The target is a transcriptional regulator of the MarR family, a winged helix-turn-helix protein from an unclassified Chitinophaga; the chain used here may be only one domain of it. Proteins of this family are bacterial regulators that bind DNA.

Target sequence: MEKGIDLTPDMYFILRHLWGEQDGCRQQELADKTDKDKASLTKLIDNLEKRVLVRRSVDGEDRRSKRVWLTNDGKNLKQIVYPLALQVVETAEAGVNKEDILRVKETLDQLVSNLRRG

The binder is a 76-residue minibinder built mainly from helices. Structures and outcomes here are both computed: no laboratory affinity measurement supports any statement about binding, and each is a prediction.

Starting binder sequence: SPLARPPTEEELREFERNLEEAVKQGNRRVALIGGRFAAKLHPEYARVFKRVLDRYDLWPYLSPEEREELERNLRR

Predicted starting complex, target first:
Amino acid sequence: MEKGIDLTPDMYFILRHLWGEQDGCRQQELADKTDKDKASLTKLIDNLEKRVLVRRSVDGEDRRSKRVWLTNDGKNLKQIVYPLALQVVETAEAGVNKEDILRVKETLDQLVSNLRRG
Amino acid sequence: SPLARPPTEEELREFERNLEEAVKQGNRRVALIGGRFAAKLHPEYARVFKRVLDRYDLWPYLSPEEREELERNLRR
């Protein structure tokens, strides 16, 4: 039974990767790309699947492995959420030059990833 | 404190348009998920989300807890 319509920071982080280059990748590859252990990623994928934002399929070459795909709803959510996420970043960037902003973004992504593993 | 700076009128109109497009295309869940995400960022987004909920009669699809959250966001 579907209950949630929330989008947590962890779920957003996974979706960002799928919206980028990771749509349809193996679940283990997604775990590696997002620096999450298997159990943590599985819970996040379960939550996204409950929200009908992703689905899983058995991998054609290794049936113990699953691939993670955006649904149409998962793809369409980008149009609403991504511009808003950019506004949050722009708010944090006010008064900072572009080169410093890029360094901060890279550092924050790594820190967020590290905190989520820990 | 809001997580985002006050949105511009153009940003509010774009947000409302994107929510309405999702609803009109049958993507009610996309509108609800996106609307709740935005409402946490700033009260102006919460006001737009409420307007869309009213206009398209979407309140029944929010749990009591989700409705209460929106009320808190509207009062920030």

The site on the target has two parts. One is a long helical stretch from Asp73 to Thr91, whose greasy residues Leu77, Ile80, Val81, Leu84 and Val88 form a ridge. The other is the loop at the start of the chain, with Ile5 and Leu7 among the acidic residues Glu2 and Asp6; Arg51 and Leu53 lie nearby. In the starting design, helix 2 of the binder supplied most of the contacts. Its Val30, Ile33 and Phe37 covered greasy target residues, while its Arg29 paired with Glu2. Helix 1 added Phe15, Asn18 and Leu19 around Gln79, Ile80 and Leu84. Each candidate below was made from the best design so far and compared with it.

The Arg29Trp/Val30Arg variant, altered at two neighboring positions in helix 2, is predicted to show far weaker binding than the starting design. Arg29 had formed a salt bridge with target Glu2, and its side chain had hydrogen-bonded to the backbone of Gly4 and Arg51; Val30 had sat against Asp73, Asn76 and Leu77. Neither new side chain could be placed reliably. Losing a positive charge opposite Glu2 may have contributed, but the pair cannot be separated. The starting design remained the reference.

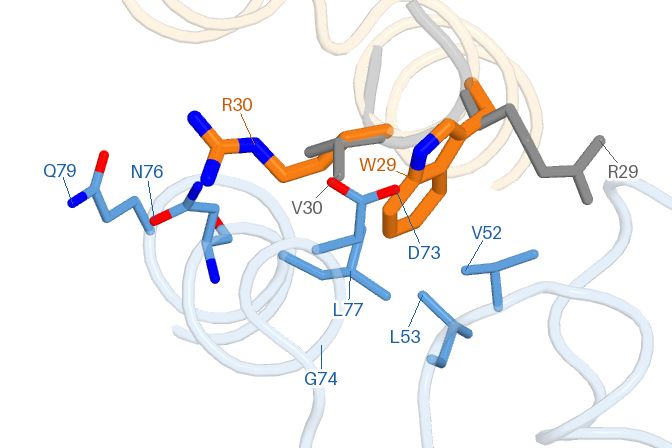
Arg29Trp/Val30Arg laid onto the earlier design's pose, with the old side chains in gray, the new ones in orange and target residues, including Asp73, Asn76 and Leu77, in blue. Throughout, dashed lines are the polar contacts of just the one model drawn; some don't hold up in repeat predictions, and the text doesn't count them.

Per the model, binding after Arg29Val/Ile33Asp, relative to the best design so far, moves sharply downward. Both positions are in helix 2. Ile33 had nestled among target Ile5, Leu53 and Leu77, and Arg29 had made the polar contacts already described. The model gave no trustworthy placement for either replacement. A charged Asp is probably a poor match for that greasy pocket, though the loss of Arg29 is mixed into the result. Neither substitution was kept.

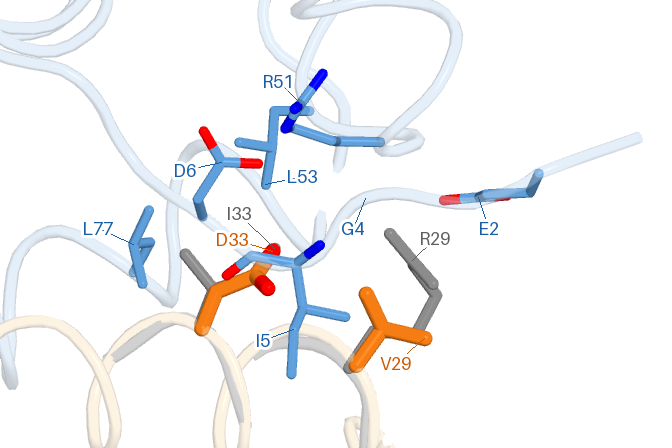
Arg29Val/Ile33Asp laid onto the earlier design's pose, with target residues including Glu2, Ile5, Arg51, Leu53 and Leu77.

As for the Leu19Trp candidate, in helix 1, the prediction is that it binds the target far worse. Leu19 had rested on target Ile80, and Trp19 did so too. Elsewhere, Phe37 lost its contact with Leu7. These contacts do not account for so large a drop; the much greater bulk of Trp is a possible cause. Leu19 stayed.

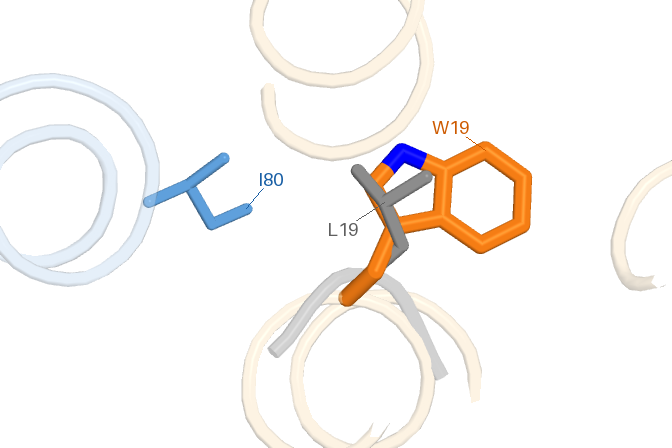
Leu19Trp beside target Ile80.

In our computational screen, Leu32Pro/Phe37Trp, a double substitution in helix 2, was predicted to leave binding about unchanged. Leu32 had touched target Ile5, a contact that Pro32 did not hold. Phe37 had packed against Leu7, Val81 and Leu84; Trp37 kept the last two and reached Ala85 while giving up Leu7. One large aromatic ring probably substitutes tolerably for another here, although the pair was only tested together. With no gain predicted, neither change was carried forward.

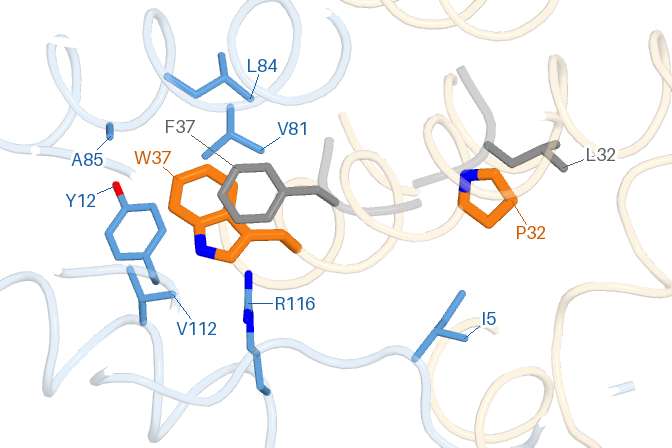
Leu32Pro/Phe37Trp, with target residues including Ile5, Val81, Leu84 and Ala85.

Record for the substitution Ile33Lys, standing against the best design so far: it is predicted to underperform by a wide margin. This time position 33 was changed alone. Ile33 had filled the space between target Ile5, Leu53 and Leu77, whereas Lys33 had no dependable position in the model. A positive charge is likely to be unwelcome among those greasy neighbors. The starting design still stood.

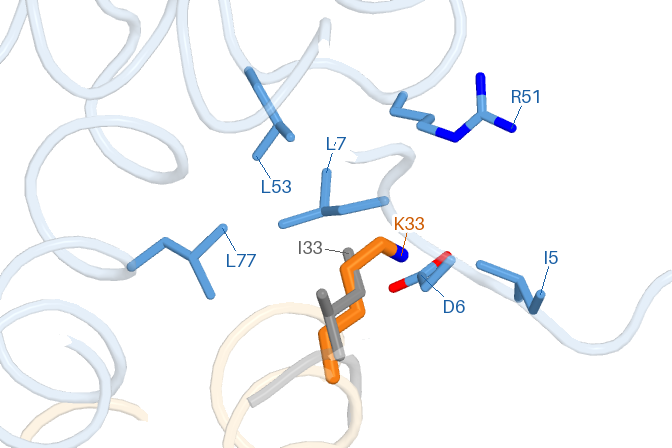
Ile33Lys, with target residues including Ile5, Arg51, Leu53 and Leu77.

The Ile33Gln variant is predicted to show weaker binding than the best design so far. Gln33 is uncharged but polar. Its side chain hydrogen-bonded to the backbone of target Arg51, in place of Ile33's contacts with Ile5, Leu53 and Leu77. Arg36 gained a salt bridge with Asp6, while Arg29 lost its own with Glu2. The new polar contacts apparently did not repay the loss of greasy packing. Ile33 was retained.

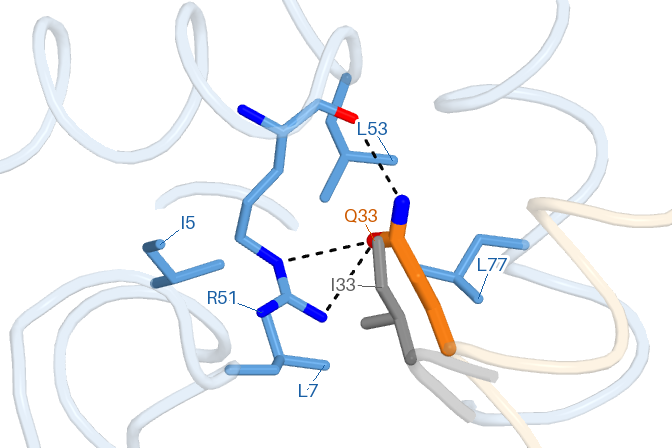
Ile33Gln, with target residues including Ile5, Arg51, Leu53 and Leu77.

Per the model, binding after Ile33Glu, relative to the best design so far, moves downward. Glu33 only grazed target Arg51 and abandoned all three greasy partners of Ile33. Phe15 also lost Leu84, and Arg29 lost its salt bridge with Glu2. As with the other polar replacements here, a side chain that favors water seems ill suited to this pocket. The reference was again unchanged.

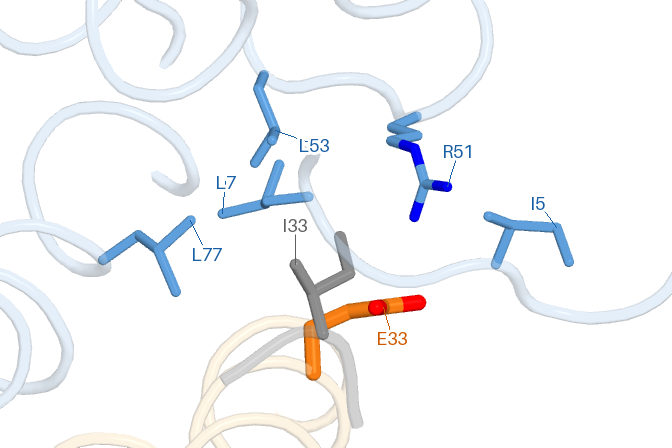
Ile33Glu, with target residues including Ile5, Arg51, Leu53 and Leu77.

As for the Phe37Arg candidate, the prediction is that it binds the target worse. Phe37, in helix 2, had covered target Leu7, Val81 and Leu84; Arg37 lay against Tyr12 instead. Arg5 and Asn18 gained contacts with Gln87 and Gln79, but Arg29 lost its salt bridge with Glu2. Putting a charge where a greasy ring had been is the likeliest fault. Phe37 stayed.

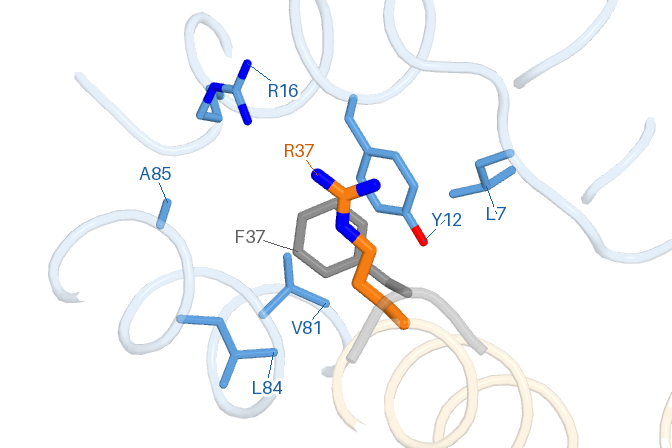
Phe37Arg, with target residues including Leu7, Tyr12, Val81 and Leu84.

In our computational screen, Gly34Tyr was predicted to weaken binding greatly. Gly34, in helix 2, has no side chain and came only lightly against target Leu77, Ile80, Val81 and Leu84. Tyr34 could not be positioned with any certainty. The helix probably runs too close to the target at this point to admit a large ring. The glycine was kept.

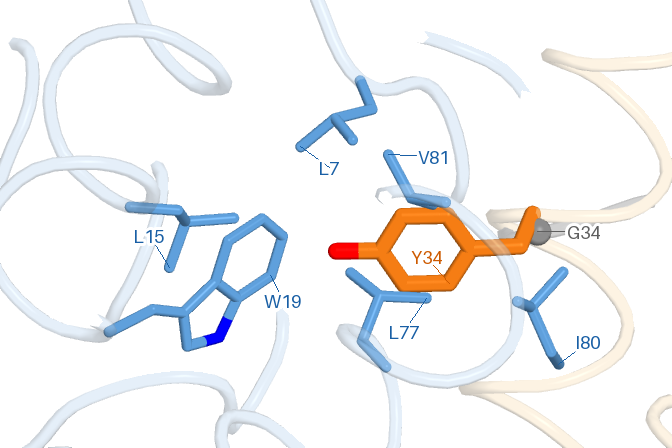
Gly34Tyr laid onto the earlier design's pose, with target residues including Leu77, Ile80 and Val81.

Record for the substitution set Asn27Tyr/Leu62Phe, standing against the best design so far: it is predicted to underperform by a wide margin. Both residues are in loops. Asn27 had just reached target Asp73 and Asn76, and Leu62 had just reached Ile5. Tyr27 settled on Leu77 and Ile80, Phe62 held no lasting contact, and the whole binder adopted a different pose. Added bulk may have disturbed the docking, but which residue was responsible cannot be told. Neither was adopted.

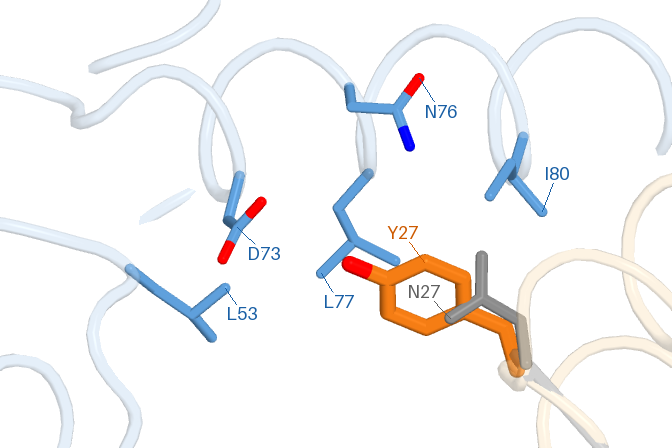
Asn27Tyr from the double substitution, with the old binder laid onto the new pose and target residues including Asp73, Asn76, Leu77 and Ile80.

The Ala22Ser/Leu41Ile variant is predicted to show stronger binding than the best design so far. Ala22, in helix 1, had skimmed target Ile80; Ser22 skimmed Gln79 as well. In helix 2, Ile41 kept the contacts of Leu41 with Leu84 and Val88. Ala4 newly met Gln87, and the Arg36 side chain hydrogen-bonded to the backbone of Ile5, while the Arg29–Glu2 salt bridge was lost. The contacts do not show which substitution helped. Both were carried forward in a new best design.

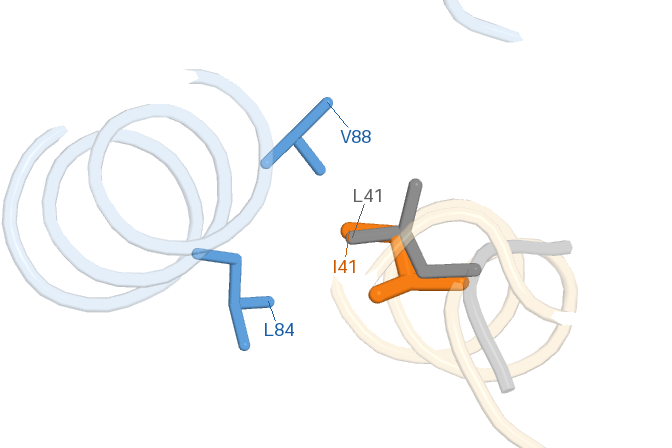
Leu41Ile from the double substitution, beside target Leu84 and Val88.

Per the model, binding after Glu66Tyr, relative to the best design so far, moves upward. Residue 66 lies in helix 4, where Glu66 had touched target Ile5, and Tyr66 kept that contact. The Arg29–Glu2 salt bridge returned, and the hydrogen bond from Arg36 to the backbone of Ile5 disappeared. An aromatic ring is plausibly a better companion for Ile5 than a negative charge. Tyr66 joined Ser22 and Ile41 in the best design.

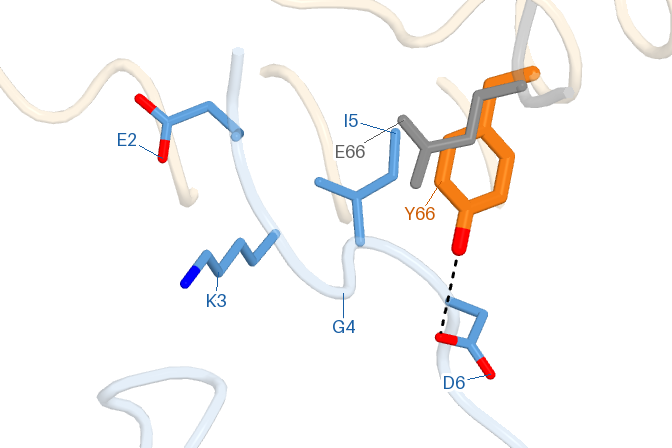
Glu66Tyr, with target residues including Glu2, Ile5 and Asp6.

As for the Ala4Leu candidate, the prediction is that it binds the target worse. Ala4, in the loop before helix 1, had rested on target Gln87. Leu4 lost that contact and made only a glancing one with Thr91. The larger side chain may simply not fit against Gln87. Ala4 was retained.

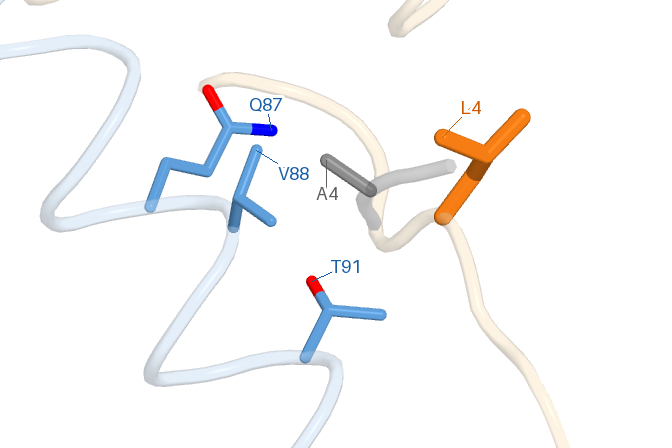
Ala4Leu, with target residues Gln87, Val88 and Thr91.

In our computational screen, Leu3Arg was predicted to weaken binding. Leu3, in the same loop, had lightly touched target Val88 and Thr91, and Arg3 reached only Thr91. Two neighboring contacts also vanished, Ala4 with Gln87 and Ser63 with Met1. A charged side chain is probably less at ease beside Val88 than a greasy one. Leu3 stayed.

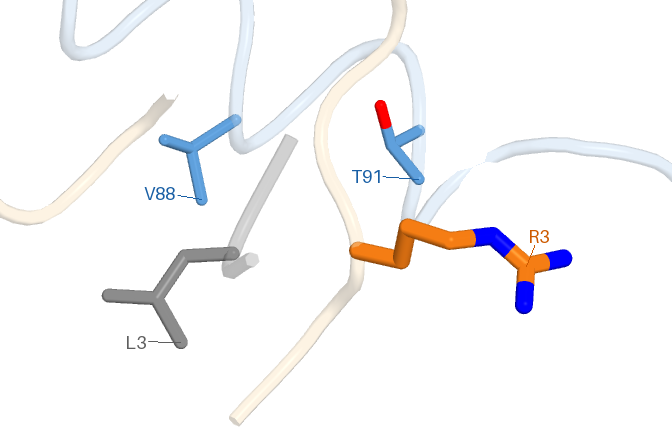
Leu3Arg, beside target Val88 and Thr91.

Record for the substitution set Leu3Phe/Ile33Leu, standing against the best design so far: it is predicted to underperform by a wide margin. Phe3 lost the slight contact with target Val88. Leu33 kept Ile5 and Leu53 and gained Asp6, but gave up Leu77. Ala4 lost Gln87 and Phe37 lost Leu7, despite a new salt bridge between Lys40 and Asp6. Both replacements are greasy, so polarity cannot be the explanation, and the share of each is unknown. Neither was kept.

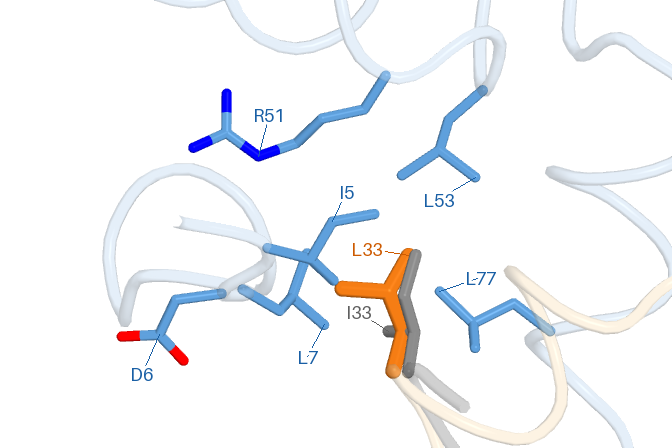
Ile33Leu from the double substitution, with target residues including Ile5, Asp6, Leu53 and Leu77.

The Arg36Asn variant is predicted to show stronger binding than the best design so far. Arg36, in helix 2, had lain against target Ile5 and Asp6; the shorter Asn36 kept only Ile5. The salt bridges of Arg5 with Glu90 and Arg29 with Glu2 were both lost. In return, the Tyr66 side chain hydrogen-bonded to the backbone of Ile5 and came against Asp6. Perhaps the smaller residue left Tyr66 more room. Asn36 was added to the best design.

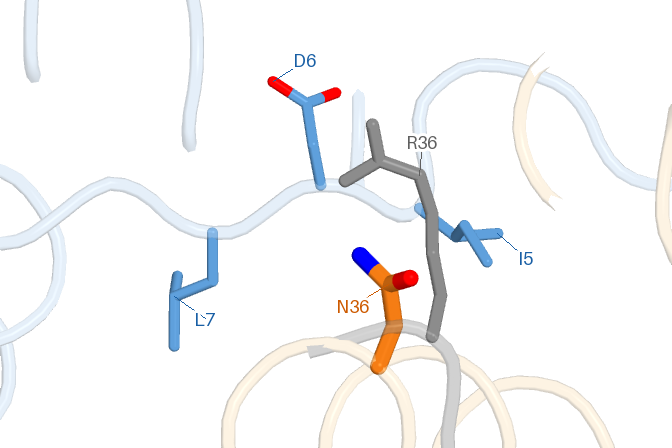
Arg36Asn, with target residues Ile5, Asp6 and Leu7.

Per the model, binding after Arg5Val/Phe37Ile, relative to the best design so far, moves sharply downward. In the loop before helix 1, the backbone of Arg5 had hydrogen-bonded to target Glu90; Val5 touched Thr91 instead. Phe37 had by then spanned Leu7, Tyr12, Val81, Leu84 and Val88, and Ile37 kept only Leu7. The smaller, non-aromatic side chain probably covers too little of the ridge, though Arg5Val may share the blame. Both original residues remained.

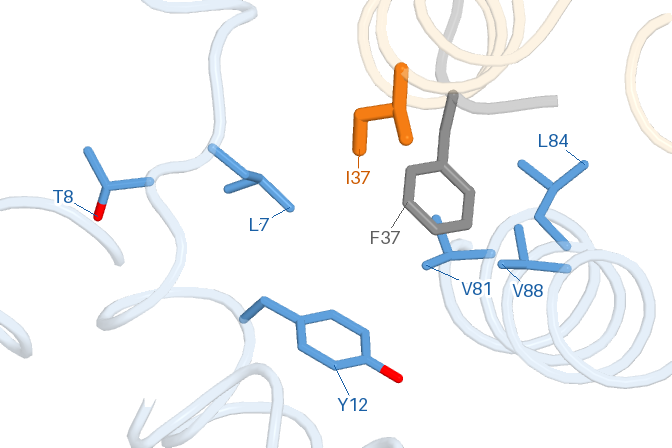
Phe37Ile from the double substitution, with target residues including Leu7, Tyr12, Val81, Leu84 and Val88.

As for the Leu19Arg candidate, the prediction is that it binds the target far worse. Arg19 still lay against target Ile80, as Leu19 had, and the Arg29–Glu2 salt bridge even returned. The listed contacts therefore do not explain the drop; a bulky, charged side chain beside Ile80 is a reasonable suspect. Leu19 was kept.

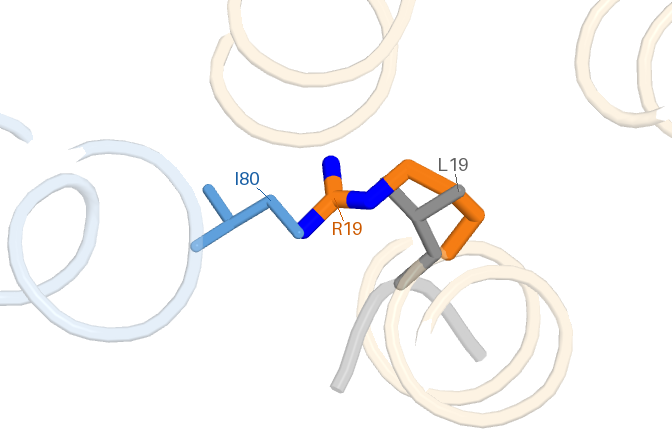
Leu19Arg beside target Ile80.

The overall best was thus the Arg36Asn candidate, which carries Ala22Ser, Leu41Ile, Glu66Tyr and Arg36Asn together. It is predicted to bind far more strongly than the starting design.

Final binder sequence: SPLARPPTEEELREFERNLEESVKQGNRRVALIGGNFAAKIHPEYARVFKRVLDRYDLWPYLSPEYREELERNLRR

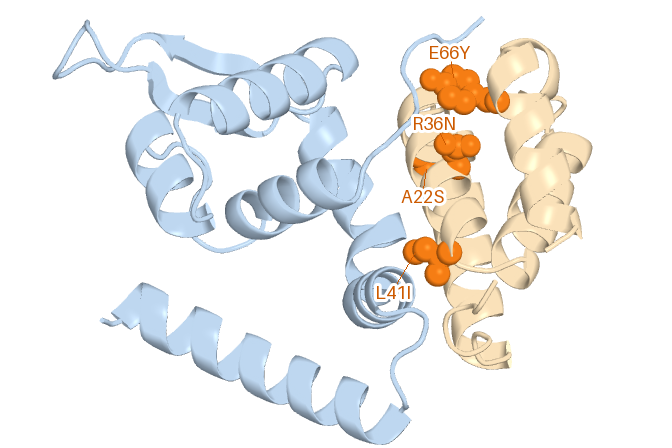
The whole final complex, with the target in pale blue, the binder in pale orange and the side chains that differ from the start shown as orange spheres.

What the predictions favor is a binder whose helix 2 presents a greasy face to the target. Position 33 should stay Ile: Lys, Gln and Glu each weakened predicted binding on their own, and Asp and Leu did so in pairs. Position 37 calls for a large aromatic side chain; Phe served best, Trp was tolerated alongside Leu32Pro, and Arg was worse. Gly34 should remain small, and Leu19 should not become Trp or Arg, even though both kept the contact with target Ile80.

At the edges, the predictions favor Tyr at position 66, near target Ile5 and Asp6, with Asn at position 36. Ile41 is a sound choice against Leu84 and Val88, but its benefit cannot be separated from that of Ser22. In the loop before helix 1, Leu3 and Ala4 are best left alone. Positive charge near target Glu2 appears useful, and the final model pairs Arg28 with it; yet the Arg29–Glu2 salt bridge came and went in better and worse designs alike, so it is a poor guide by itself. The main things to avoid are polar or charged groups in the greasy pocket and added bulk where the helices lie close to the target.